# Editing a minibinder against a DoxX-like protein

The starting design is a 64-residue minibinder that lays two helices against a largely hydrophobic, helical surface of a DoxX-like protein from Bacteroidota. None of the binders here has been made or assayed, so all structures and binding effects are predictions.

Target sequence: MKTFKNVVYWLLLAYYIYVFGYASLEKVFHTKSMMDGMNFLGFNYVWTTLIGYGELGGWLVVLFGLYKPEFRNLGMLLLFPFAVGAFTAHMAHHEYSHYFNALYVTVTTPIMLYLDKNFRISIK

Starting binder sequence: SEEEEEEEEEELILQMIEAAADAVKLAIKAPSNPGPGEEAERIFARFPRLYERLVRARIRRALQ

On the binder's first helix, Ile13, Met16 and Ile17 cover the area around target Pro110 and Tyr114, and Ala20 rests on target Val107. Ala23, Leu26 and Ala27 gather around target Phe87, and Ala30 meets target Tyr96. The second helix runs back alongside, placing Pro36 and Ala40 on target Met91, Phe44 and Tyr51 on target Phe80, and Arg58 on target Phe119.

Each mutant is made from, and compared with, the incumbent, meaning the best binder so far.

## Pro34Thr and Ala40Leu

Here Pro34Thr and Ala40Leu are examined, and predicted binding is greatly diminished. Binder Pro34 lies in a loop with no lasting target contact, whereas Ala40 nestles against target Phe87, Thr88 and Met91. The mutant cannot be placed reliably on the target. Leucine may be too large for a space that suits a methyl group, though the loop edit could also matter.

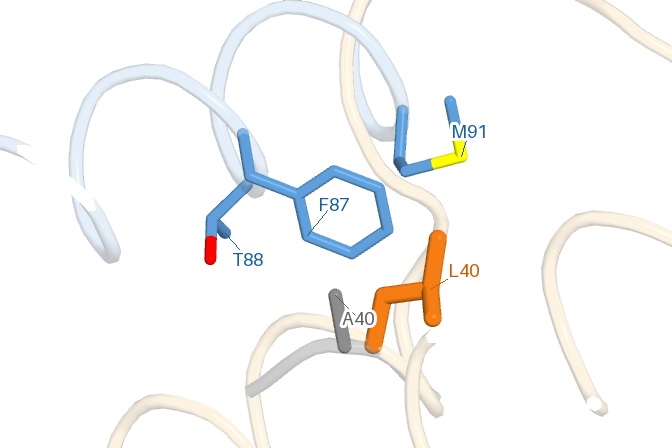
Ala40Leu is overlaid on the earlier pose, with the old side chain gray, the new one orange, and target Phe87, Thr88 and Met91 blue. In every panel, a dashed line is a polar contact in that particular model; the discussion ignores those that don't recur across predictions.

## Pro48Met and Tyr51His

The predicted affinity of the Pro48Met, Tyr51His mutant rises above the incumbent's. On the second helix, Met48 reaches target Pro81, where proline had no stable contact. His51 keeps the tyrosine's packing against target Leu77, Phe80 and Pro81, without its hydrogen bond to the Leu77 backbone.

The binder also shifts. Its first helix gains contacts with target Pro110, Ile111 and Tyr114, while its second gives up some with target Phe87, Met91 and Thr106. Replacing a helical proline with a flexible hydrophobic residue plausibly helps, but neither edit is tested alone. This mutant becomes the incumbent.

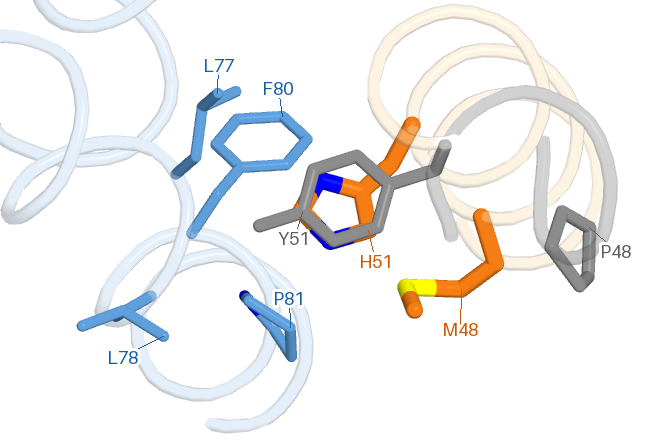
Tyr51His and Pro48Met appear with target Leu77, Leu78, Phe80 and Pro81.

## Glu6Asp and Pro36Lys

For the Glu6Asp, Pro36Lys mutant, we'd expect binding to be far weaker than the incumbent's. Binder Glu6 only grazes target Arg120 and Ile121, while Pro36, early in the second helix, leans on target His94 and Tyr96. No dependable pose emerges after the edits. A long, charged lysine may fit this spot poorly compared with a compact nonpolar residue.

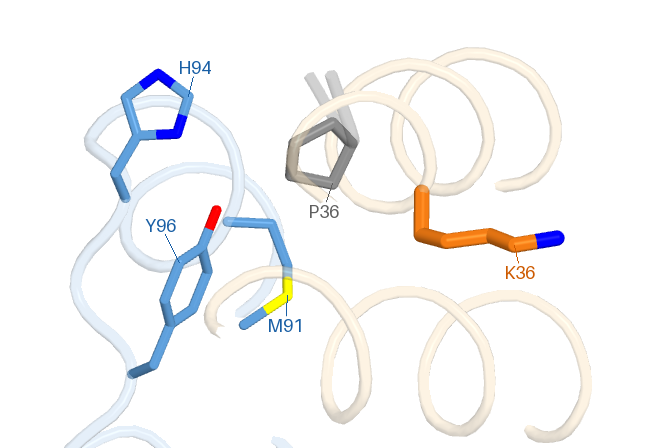
Pro36Lys is overlaid on the earlier pose beside target Met91, His94 and Tyr96.

## Leu14Ala and Met16Arg

Under Leu14Ala and Met16Arg, computed affinity moves sharply downward. In the incumbent's first helix, Leu14 touches target Tyr114 and Met16 spans target Phe80 and Pro110. The mutant has no convincing placement. Alanine removes hydrophobic surface and arginine brings charge to a nonpolar patch, so either could be responsible.

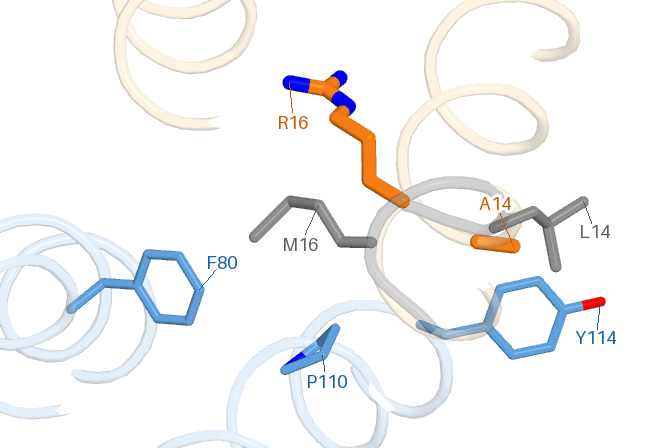
Met16Arg and Leu14Ala are overlaid on the earlier pose with target Phe80, Pro110 and Tyr114.

## Glu2Gln and Ala23Ile

Versus the incumbent, the Glu2Gln, Ala23Ile mutant is predicted to be the weaker binder. Binder position 2 makes no sustained contact in either form, and position 23 meets target Phe87 as both alanine and isoleucine. The contacts therefore leave the loss unexplained, although the extra bulk may be awkward at so close an approach.

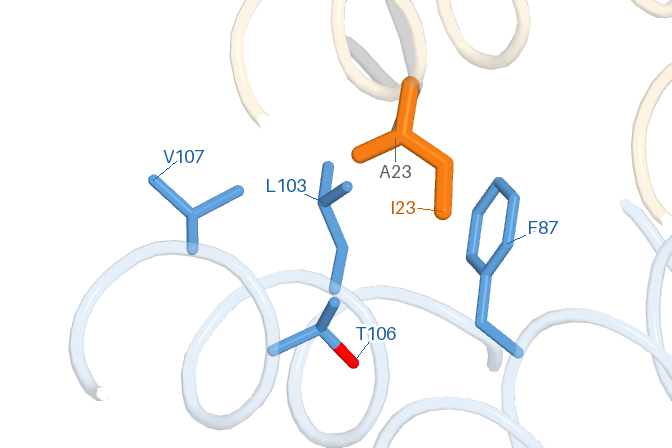
Ala23Ile appears with target Phe87, Leu103, Thr106 and Val107.

## Leu14Lys and Leu26Ser

Here Leu14Lys is paired with Leu26Ser, and modelled binding is severely reduced. Both leucines belong to the binder's first helix, with Leu14 against target Tyr114 and Leu26 against target Phe87 and Met91. With polar residues in their place, the binder finds no clear pose. Lost hydrophobic cover at one or both sites is a likely cause.

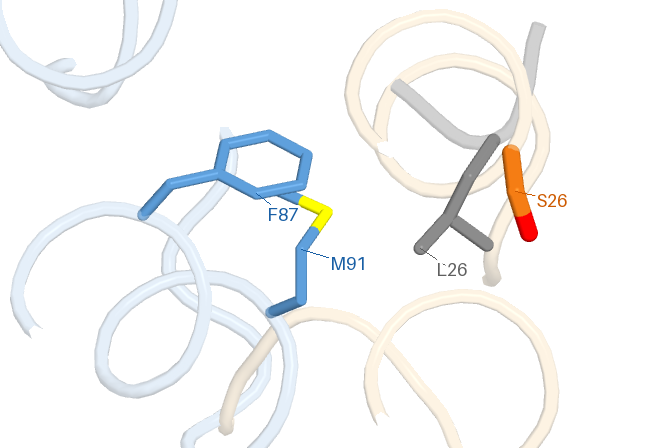
Leu26Ser is overlaid on the earlier pose next to target Phe87 and Met91.

## Ala20Leu and Arg58Glu

The expected affinity of the Ala20Leu, Arg58Glu mutant sinks far below the incumbent's. Binder Ala20 sits against target Val107, while Arg58 lies along target Phe119 and hydrogen-bonds to its backbone. How the mutant would sit is unresolved. Leucine could wedge the first helix away from the target, and glutamate cannot donate a hydrogen bond as arginine does.

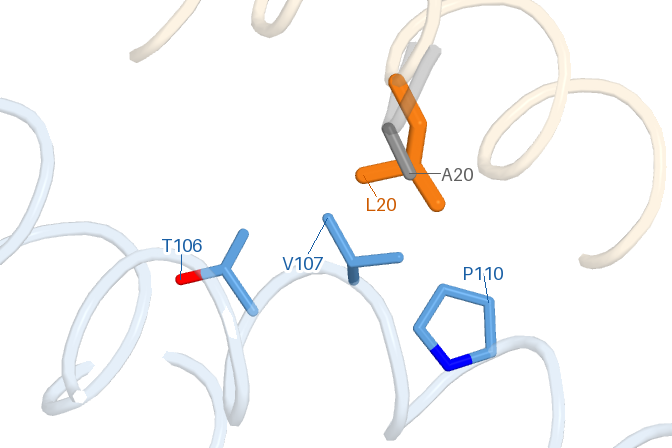
Ala20Leu appears with target Thr106, Val107 and Pro110.

## Ala30Met and Arg58Pro

With Ala30Met and Arg58Pro, we'd expect weaker binding than the incumbent's. Met30 keeps alanine's contact with target Tyr96 and adds target Met91. Pro58 trades the packing and hydrogen bond at target Phe119 for contact with target Ile121, and binder Ala62 picks up target Ile123. The lost bond, or the strain of a proline within a helix, may outweigh these additions.

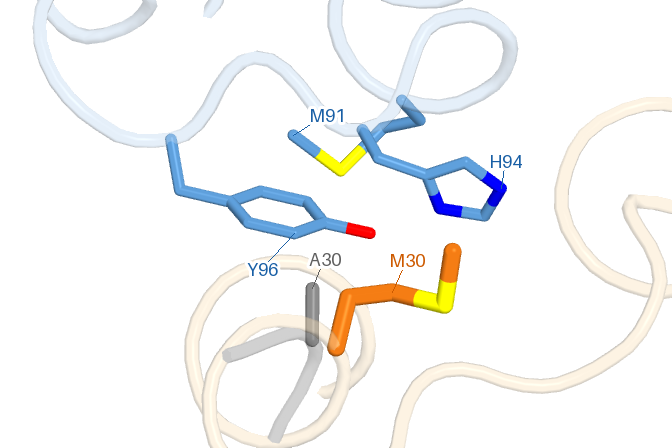
Ala30Met appears with target Met91, His94 and Tyr96.

## Ala30Asn and Arg61Asp

Under Ala30Asn and Arg61Asp, predicted affinity drops steeply. Binder Ala30 rests on target Tyr96, whereas Arg61 merely brushes target Arg120. The mutant yields no trustworthy pose. Asparagine may be too polar for the aromatic contact, and both new residues favor helices less than those they replace.

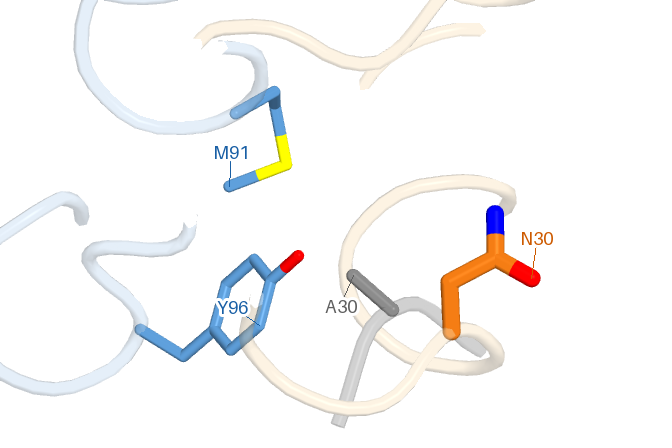
Ala30Asn is overlaid on the earlier pose near target Met91 and Tyr96.

## Ile13Ala and Ile17Leu

Versus the incumbent, the Ile13Ala, Ile17Leu mutant is modelled as much the weaker binder. These isoleucines lie a turn apart on the first helix and share target Pro110 and Tyr114. Ile13 also reaches target Leu113, and Ile17 target Ile111. The mutant lacks a well-defined pose, perhaps because alanine leaves a gap or because leucine's different branching spoils the fit.

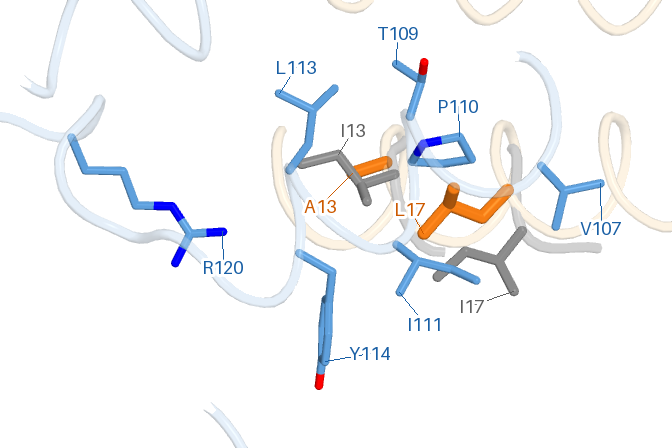
Ile17Leu and Ile13Ala are overlaid on the earlier pose among target residues including Pro110, Ile111, Leu113 and Tyr114.

## Leu26Trp and Pro31Phe

Here the edits are Leu26Trp and Pro31Phe, and predicted binding is heavily diminished. Binder Leu26 fits against target Phe87 and Met91, and Pro31 against target Tyr96. With large rings at this end of the first helix, no reliable complex emerges. Together with the serine mutant, this suggests that position 26 needs the appropriate size as well as hydrophobicity, though both results involve a second edit.

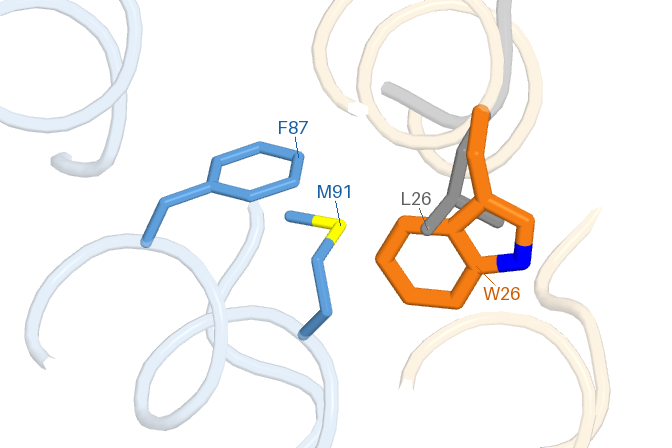
Leu26Trp is overlaid on the earlier pose beside target Phe87 and Met91.

## Glu6Asp and Met48Phe

The computed affinity of the Glu6Asp, Met48Phe mutant falls below the incumbent's. Asp6 loses the faint contact with target Arg120 and Ile121, while Phe48 meets target Pro81 as methionine does. A rigid ring may adapt less well there, but the contacts do not settle the cause. Because a pose survives with Asp6, Lys36 looks the likelier reason for its loss in the earlier Glu6Asp mutant.

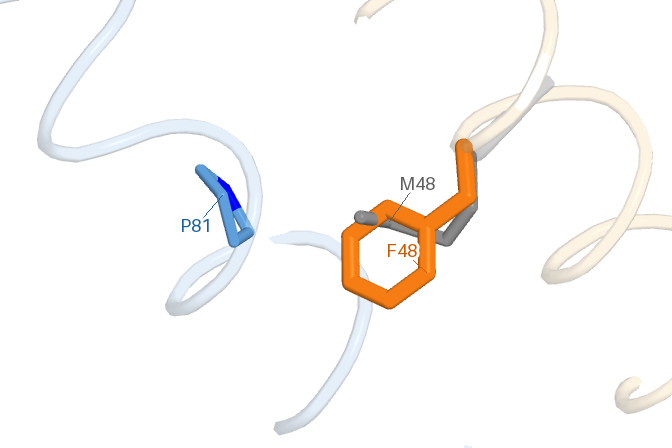
Met48Phe appears with target Pro81.

## Pro36Val and Phe47Leu

For the Pro36Val, Phe47Leu mutant, we'd expect binding to be stronger than the incumbent's. Both edits lie on the second helix. Val36 contacts target Met91 in place of the proline's partners, target His94 and Tyr96. Leu47 stays on target Phe80 and Val84 but lacks phenylalanine's reach to target Thr106. Valine's small hydrophobic side chain may suit the methionine, although this pair alone cannot assign the credit. Both edits are carried forward in the new incumbent.

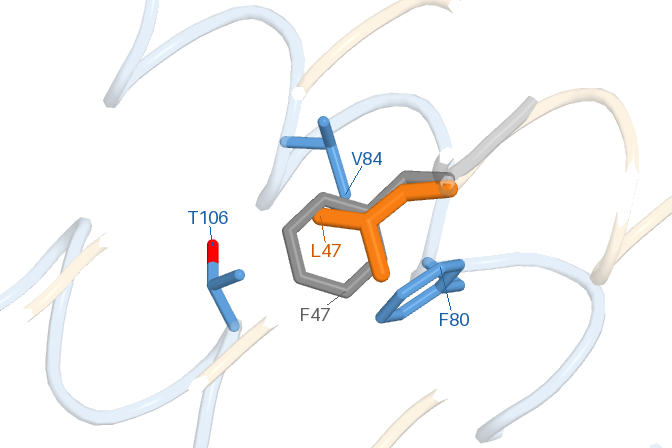
Phe47Leu appears with target Phe80, Val84 and Thr106.

## Glu6Tyr and Pro31Met

Under Glu6Tyr and Pro31Met, modelled affinity moves far downward. Binder position 6 goes from having no persistent contact to skimming target Lys117, Phe119 and Arg120. Position 31 swaps a light touch on target Tyr96 for one on target Tyr99.

Elsewhere, binder Val24 loses target Leu103 and Ala27 loses target Phe87, while Met48 gains target Val84 and Ala62 gains target Ile123. Loosening the first helix may cost more than the second helix recovers.

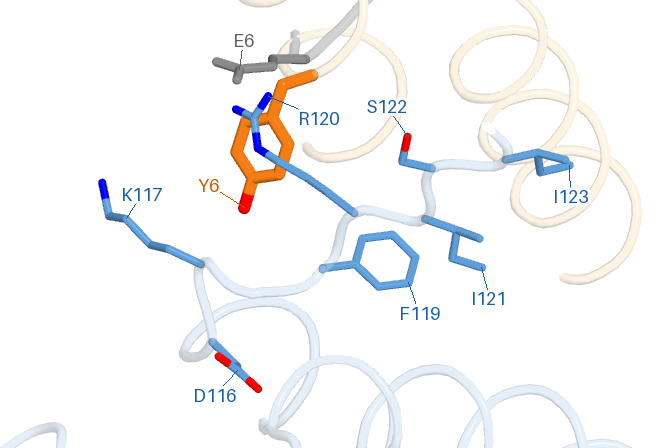
Glu6Tyr appears with target residues including Lys117, Phe119 and Arg120.

## Ala20Leu and Pro31Trp

Versus the incumbent, the Ala20Leu, Pro31Trp mutant is predicted to bind far more weakly. Before the edits, binder Ala20 lies against target Val107 and Pro31 scarcely reaches target Tyr96. Afterward, there is no credible pose. Both mutants carrying Leu20 share this result, which suggests crowding at target Val107, although tryptophan could contribute here.

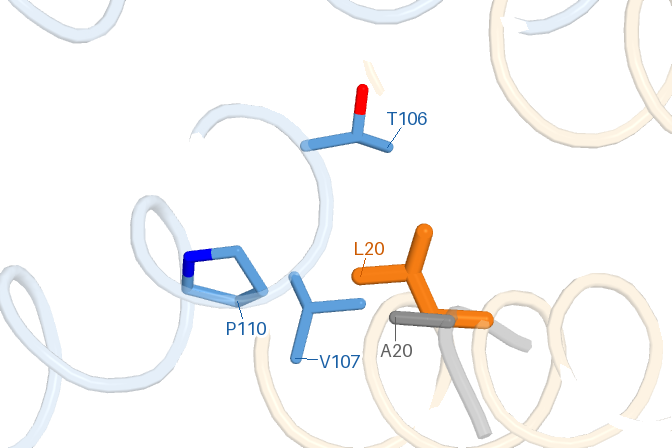
Ala20Leu is shown beside target Thr106, Val107 and Pro110.

## Ala23Leu and Val24Ile

Here Ala23Leu and Val24Ile are examined, and computed binding is diminished. Leu23 retains target Phe87 and adds target Thr106, while position 24 switches from target Leu103 to Val107. Binder Val36 gains target Tyr96, but Leu26 loses target Met91. As with Ile23, added bulk on this stretch of the first helix may disturb an already close fit.

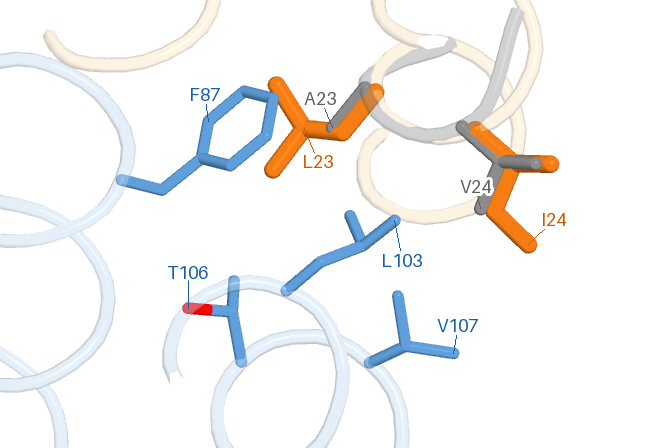
Ala23Leu and Val24Ile appear with target Phe87, Leu103, Thr106 and Val107.

## Glu38Tyr and Leu47Phe

The predicted affinity of the Glu38Tyr, Leu47Phe mutant stays about level with the incumbent's. Binder position 38 has no regular target partner before or after. Phe47 keeps target Phe80 and Val84 and regains target Thr106, with no evident benefit. Unless Tyr38 masks an effect, position 47 accepts either residue, which points to Val36 as the source of the earlier gain. The incumbent is retained.

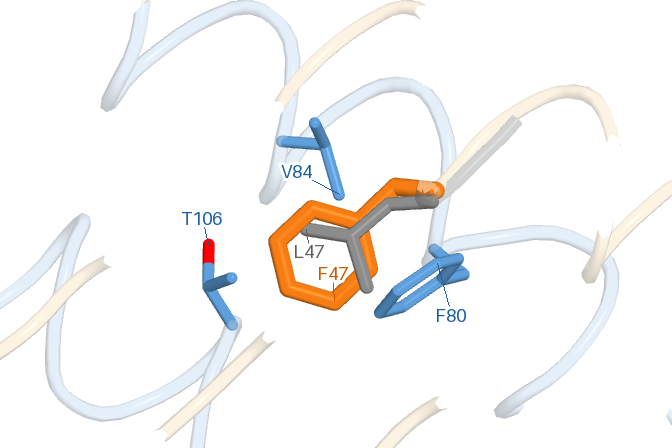
Leu47Phe appears with target Phe80, Val84 and Thr106.

## Ala23Asp and Ala27Met

For the Ala23Asp, Ala27Met mutant, we'd expect much weaker binding than the incumbent's. Both binder alanines press against target Phe87, and Ala27 also meets target Tyr99. The mutant cannot be positioned with confidence. Aspartate would put a charge against an aromatic ring and methionine would demand more room, so either might disrupt this patch.

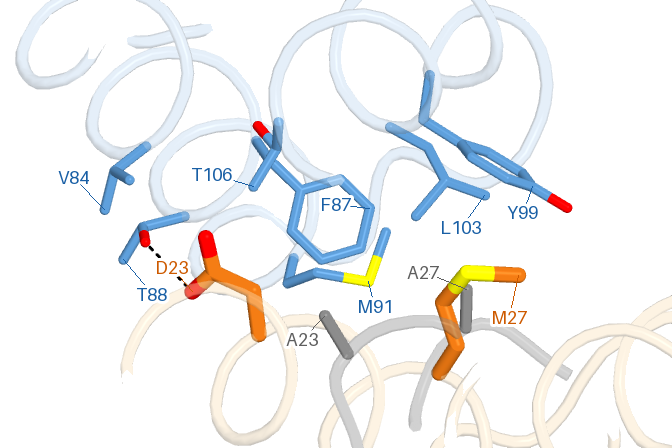
Ala27Met and Ala23Asp are overlaid on the earlier pose among target residues including Phe87, Tyr99 and Leu103.

## The resulting design

The best design overall carries Pro36Val, Phe47Leu, Pro48Met and Tyr51His, all on the second helix, and is predicted to bind far better than the start.

Final binder sequence: SEEEEEEEEEELILQMIEAAADAVKLAIKAPSNPGVGEEAERIFARLMRLHERLVRARIRRALQ

Its interface is modelled with confidence and is mostly hydrophobic. Among the polar contacts, binder Glu10 hydrogen-bonds to target Tyr114 and forms a salt bridge with target Arg120. His51 now hydrogen-bonds to the backbone of target Leu77, as Arg58 does to that of target Phe119.

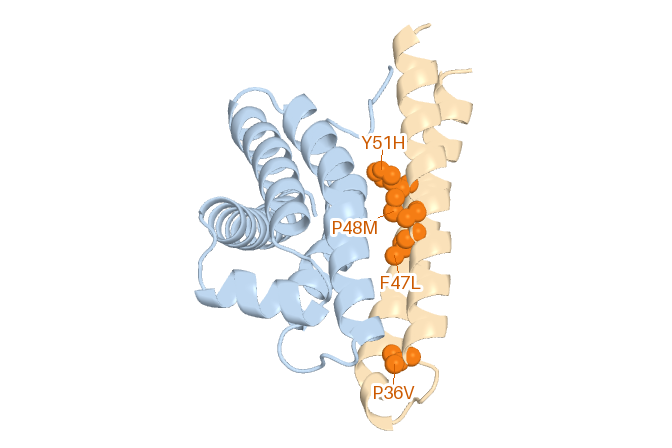
The whole final complex shows the target in pale blue and the binder in pale orange, with side chains that differ from the start as orange spheres.

## What this target wants from a binder

Because the edits come in pairs, preferences at single positions are inferences. On the binder's first helix, the predictions favor medium-sized hydrophobic residues at 13, 14, 16 and 17, around target Pro110 and Tyr114, and leucine at 26, against target Phe87 and Met91. They favor alanine at 20, 23, 27 and 30, where the helix passes target Val107, Phe87, Tyr99 and Tyr96.

On the second helix, they favor valine at 36 and alanine at 40 against target Met91, with leucine or phenylalanine at 47 against target Phe80 and Val84. Methionine at 48 paired with histidine at 51 suits the area around target Pro81, and arginine at 58 supplies a hydrogen bond to the target backbone.

The predictions argue against enlarging the interface alanines, placing charged or polar residues on the hydrophobic patches at 14, 16, 23, 26 and 36, and adding bulk at 26 or 31. On this surface they favor a close fit of modest side chains, and extra contacts alone are no assurance of a better design.